The target was a DUF2316 family protein from Aerococcus.

Target sequence: MSLTYSQQKATIREFQEAVMRSNLTIQEIAGDFKTSQKRIDAILNLQPLGIEEPWILKECLNEKITDQGNSPVKFTALRGDYHQYGFLNSSRIG

Starting nanobody, numbered sequentially along the chain: QVQLVESGGGLVQAGGSLRLSCVVSGSISRFYEMGWYRQAPGKQRELVAAIISGGNTHYVDSVKGRFTISKDNAKKTVYLQMNSLKPEDTADYFCNLEDLYFTSINVWGQGTQVTVSS

A model of the two together, with the target as the first chain:
Amino acid sequence: MSLTYSQQKATIREFQEAVMRSNLTIQEIAGDFKTSQKRIDAILNLQPLGIEEPWILKECLNEKITDQGNSPVKFTALRGDYHQYGFLNSSRIG
Amino acid sequence: QVQLVESGGGLVQAGGSLRLSCVVSGSISRFYEMGWYRQAPGKQRELVAAIISGGNTHYVDSVKGRFTISKDNAKKTVYLQMNSLKPEDTADYFCNLEDLYFTSINVWGQGTQVTVSS
């Protein structure tokens, strides 16, 4: 998936809002993802190893937010849902 | 307090090269955009090139292929390599930082003059 520069900038900003609303630390997110904090930071900066990683993180963060009774963040460029994790589930964990 | 200090400007003949540097002092989040803007006399300040913290870059059409923005995270420095300079590149060049986490932080440097003689 290729995002324009403006979409990338907006998505990084939207991720920071989602992290804030989730009330999770990067360490807790990394634990939930079963990966390193460095890997989570890379995804948040839109440098993923797998094309699906930003969508997975978006869904995970918004799920945590809604579980708390709060409004999920509207992601303007990461639209839709990538349900085919098994198809795209090859990623390197740093 | 976040501060930006530009350097590297000067007088150069058309076709020449210069490298601008912008050093960041202070603490910022790991999520930011830095950019180079320029302002020629009598004109509005315009974007030249930008880089986000993840490394992706953007250029205005007039400098594509001639200018390269890059960063060195260890030195907290962003560079603008300017090749094949033209007289119309003559301007004050300003570094800008926008923190994508603390959006109230939007900082400008003092500027560095680039003069390209024909």

All structures and changes in binding described here were predicted by computation, and none was confirmed by measurement.

The first trial made S53T in the binder's CDR2, where serine hydrogen-bonded to target N45. With it in place, the binder was predicted to underperform the starting design, which remained the template, the best design so far. Threonine kept the bond, so the contacts did not explain the loss.

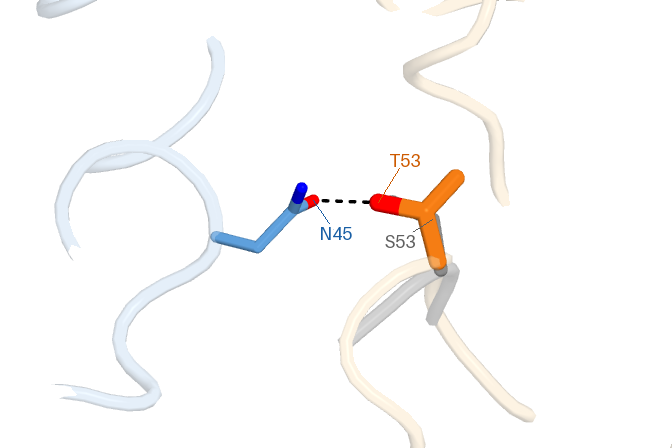
S53T beside target N45, with the old side chain gray, the new one orange and target residues blue. The close-ups each come from a single predicted structure, whose polar contacts are dashed; a bond that most other predictions lack is treated as absent in the text.

Next came H58F+L100E. In CDR2, H58 lay against target Y5, while L100 in CDR3 rested on target K9, I12 and R13. Swapped into the template, the pair severely impaired predicted binding, and no reliable pose emerged. A carboxylate may have suited I12 poorly despite the basic residues nearby, but neither substitution was tested alone.

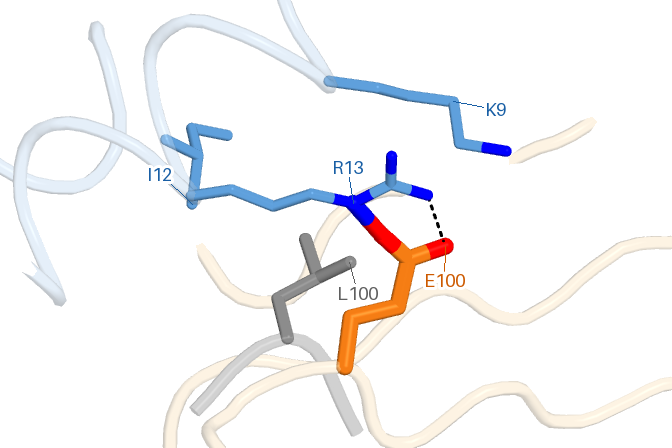
L100E near target K9, I12 and R13.

S53Y again replaced the serine bonded to target N45. It amounted to a major downgrade in modelled binding, with no dependable pose. As threonine had also done worse, this position probably had little room beyond a serine.

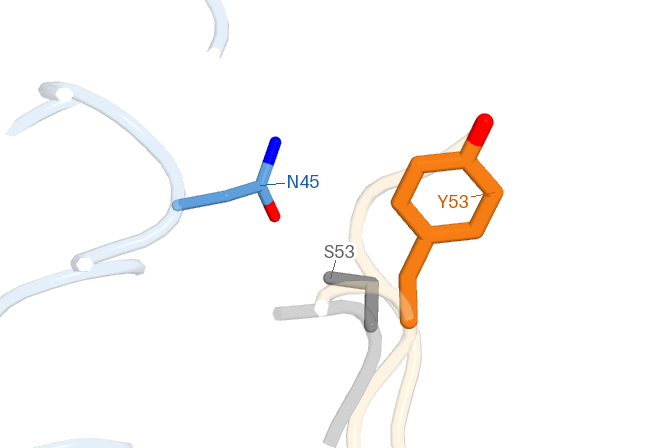
S53Y beside target N45.

F31I+G54I changed the CDR1 ring nestled against target I12, Q16, L44 and N45, and the CDR2 glycine whose backbone bonded to target Q47. Introducing them sharply decreased predicted affinity. The binder could not be placed with confidence; losing the ring or crowding the loop with a branched side chain could have been responsible.

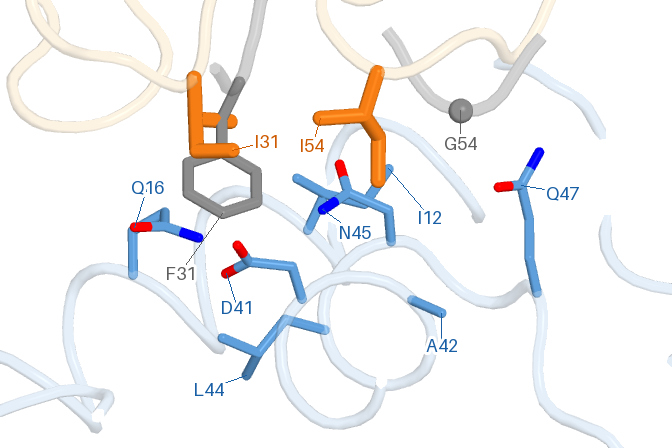
F31I+G54I among target I12, Q16, D41, L44, N45 and Q47.

I52K+T57L altered two CDR2 residues: I52 sat against target Y5 and I12, and T57 only grazed Y5. This variant was predicted to fall far short of the template and had no trustworthy pose. Lysine may have brought an unwelcome charge to a nonpolar contact near target K9, though T57L could have contributed.

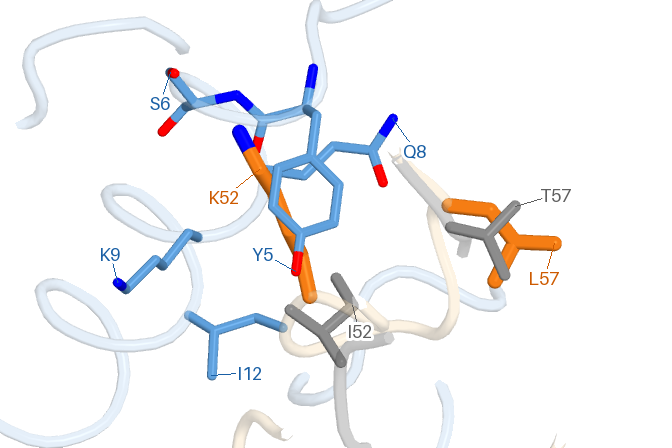
I52K+T57L laid onto the earlier pose, near target Y5, Q8, K9 and I12.

F31Y+T103K revisited the ring on target I12, Q16, L44 and N45, along with a CDR3 threonine that brushed target R13. The pair boosted predicted binding and became the template. Y31 preserved the packing and added a hydrogen bond to target D41, while K103 formed a salt bridge with target E17. Either gain might have outweighed binder Y101's lost contact with target M20.

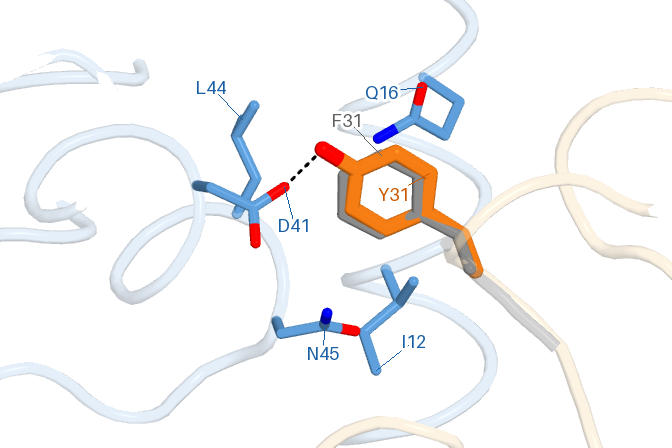
F31Y among target I12, Q16, D41, L44 and N45.

In E33S+G54A, the CDR1 glutamate had packed against target Y5 and K9, hydrogen-bonding to the former and forming a salt bridge with the latter; G54 had its backbone bond to target Q47. The result was a predicted downgrade. A54 kept that bond and added packing on N45 and Q47, but S33 could not keep the salt bridge. The missing charge was a plausible cause, although neighboring contacts also shifted.

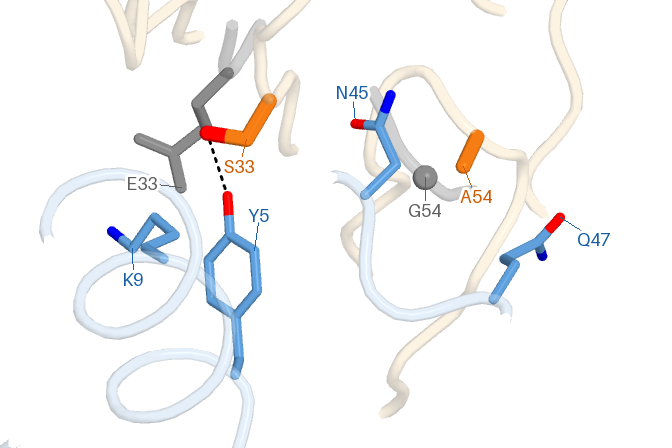
E33S+G54A near target Y5, K9, N45 and Q47.

G54N+E98R replaced the same glycine by target Q47 and the CDR3 glutamate that formed salt bridges with target K9 and R13. Computed affinity dropped steeply. The binder adopted a different pose, with N54 against target R13 and Q16, and R98 by target M20 and N23. Reversing the charge opposite a basic patch had probably dislodged it.

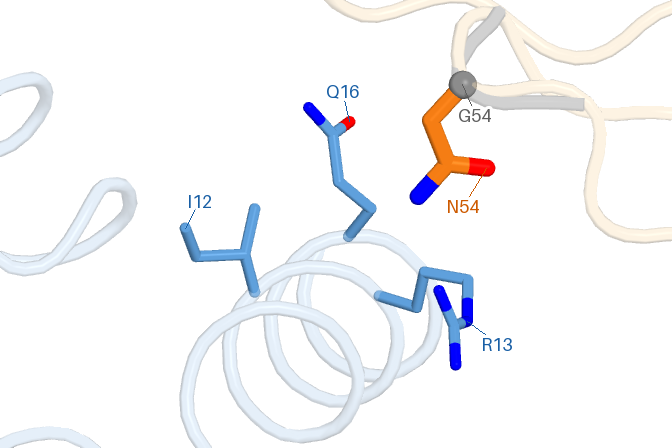
G54N near target I12, R13 and Q16, with the old binder laid onto the new pose.

The following trial made G54N alone, at the glycine bonded to target Q47. This binder was predicted to outperform the template and replaced it. N54 kept the backbone bond, packed against N45 and Q47, and hydrogen-bonded to target Q8 and the backbone of N45. Its amide evidently suited this polar surface, which pointed to E98R as the trouble in the previous trial. A substitution from a losing pair can deserve its own test.

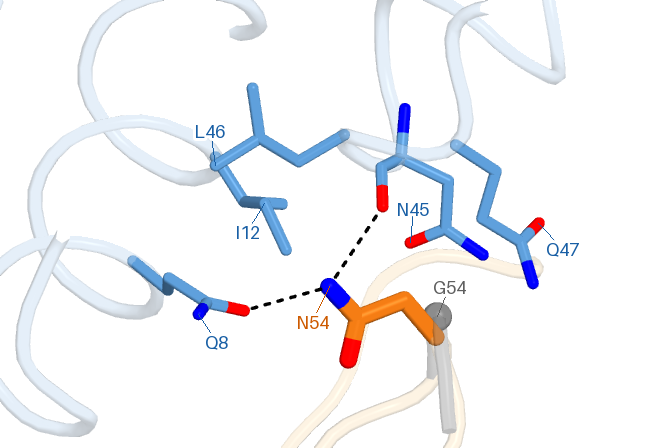
G54N among target Q8, I12, N45, L46 and Q47.

Y31F+L100Y removed the hydroxyl bonded to target D41 and enlarged the leucine on target K9, I12 and R13. Together they impaired modelled binding. F31 still packed well and Y100 reached target Q16, but the hydrogen bond to D41 disappeared, as did binder E98's salt bridge with K9 and binder S53's backbone bond to N45. Extra packing apparently did not repay the polar losses.

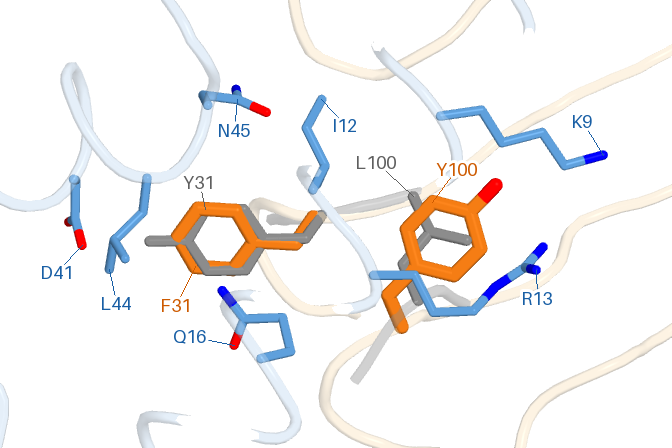
Y31F+L100Y near target K9, I12, R13, Q16, D41, L44 and N45.

A50L enlarged a CDR2 alanine that touched target Y5. It was roughly neutral for predicted binding and was not kept. Leucine also touched Y5, suggesting room for bulk but little to gain from it.

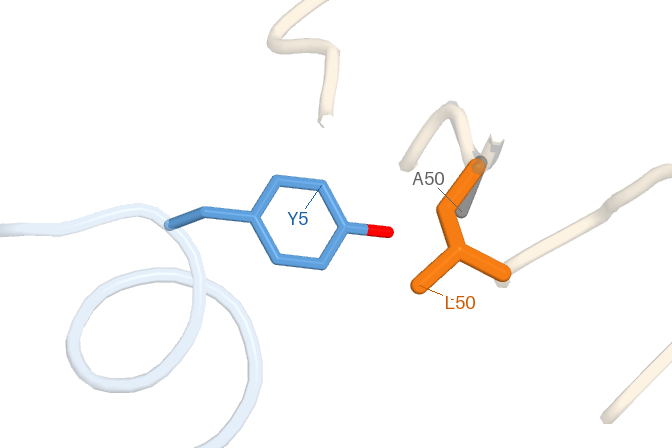
A50L beside target Y5.

Y31R+I52F replaced the tyrosine bonded to target D41 and the isoleucine now lying on target Y5, Q8 and K9. Introducing them greatly decreased expected affinity. R31 formed a salt bridge with D41 but left target Q16, and F52 added contact with target I12. Meanwhile, binder S53 lost its backbone bond to N45 and N54 its bond to Q8, so the new side chains may have disturbed CDR2's fit.

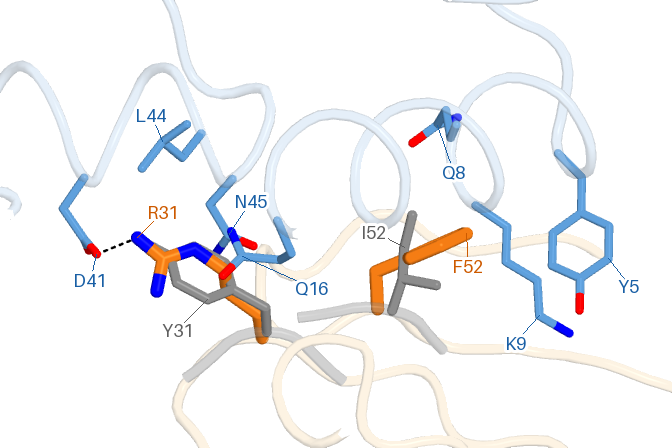
Y31R+I52F near target Y5, Q8, K9, Q16, D41, L44 and N45.

Y31W changed only the tyrosine that packed on target I12, Q16, L44 and N45 and bonded to D41. The binder was predicted to trail the template. Tryptophan covered the same residues without bonding to D41, supporting the idea that the hydroxyl mattered more than ring size.

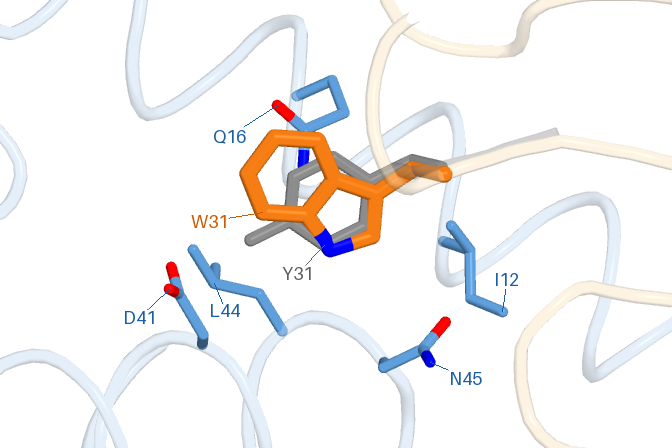
Y31W among target I12, Q16, D41, L44 and N45.

E33Q+A50K altered the glutamate engaging target Y5 and K9 and the alanine touching Y5. The change badly weakened predicted binding and left no credible pose. Removing a negative charge while adding a positive one near K9 probably worked against this basic surface, though the two effects could not be separated.

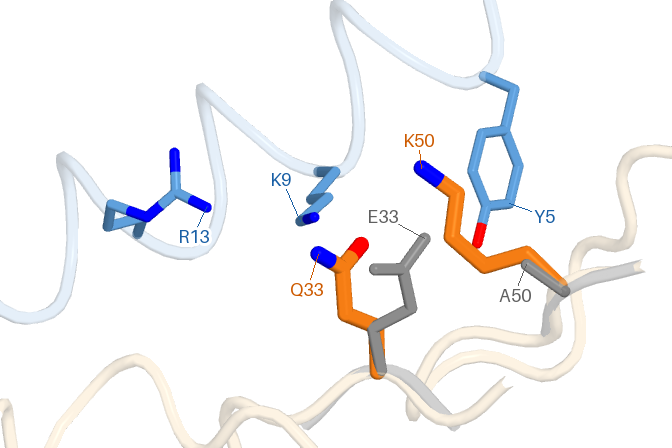
E33Q+A50K laid onto the earlier pose, near target Y5, K9 and R13.

T57I+Y101S changed the threonine skimming target Y5 and a CDR3 tyrosine then resting on target Q16 and M20. The pair was a predicted upgrade and became the template. I57 hardly touched Y5, S101 hardly touched Q16, and packing was lost between binder A50 and Y5 and between L100 and target R13. The contacts did not account for the gain.

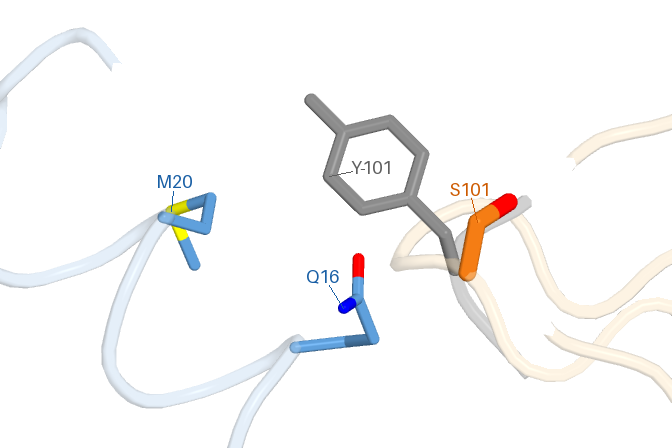
Y101S near target Q16 and M20.

I51R+L100Y replaced a CDR2 isoleucine at the fringe of target Y5 and the leucine on target K9 and I12. Introducing them lowered predicted affinity. R51 stayed peripheral, and Y100 extended to target R13 and Q16, but binder E98 again lost its salt bridge with K9. That loss accompanied both L100Y variants, hinting that the ring interfered with it.

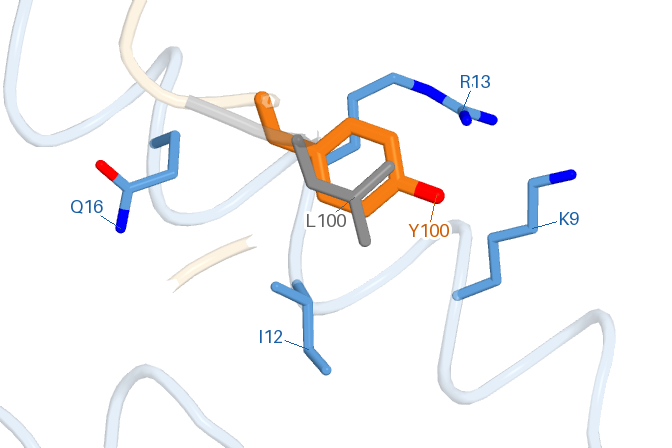
L100Y near target K9, I12, R13 and Q16.

The best design overall carried F31Y+G54N+T57I+Y101S+T103K. It was predicted to bind far better than the start, with a confidently modelled interface.

Final sequence: QVQLVESGGGLVQAGGSLRLSCVVSGSISRYYEMGWYRQAPGKQRELVAAIISNGNIHYVDSVKGRFTISKDNAKKTVYLQMNSLKPEDTADYFCNLEDLSFKSINVWGQGTQVTVSS

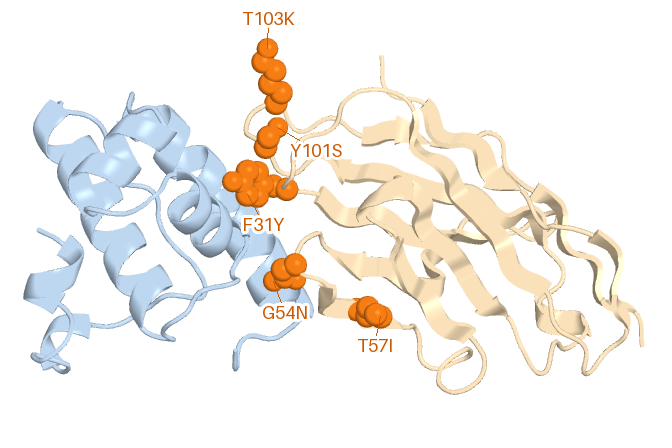
The final complex, with the target pale blue, the binder pale orange and side chains that differ from the start as orange spheres.

For this target, the predictions favored acidic side chains at binder positions 33 and 98, facing target K9 and R13. They favored tyrosine at 31, covering target I12, Q16, L44 and N45 while bonding to D41, which also paired with binder R30. In CDR2, a small serine at 53 and asparagines at 54 and 56 supplied hydrogen bonds to target Q8 and N45. The best design's remaining packing came mainly from binder I52 and H58 on target Y5, L100 on K9 and I12, and F102 on M20, while a large side chain at 101 was dispensable.

The predictions argued against enlarging position 53 or replacing tyrosine at 31. On the weaker evidence of paired substitutions, they also disfavored removing either acid, adding positive charge near target K9, and placing an aromatic ring at 52 or 100. Added bulk did not pay when existing hydrogen bonds or salt bridges were lost along the way.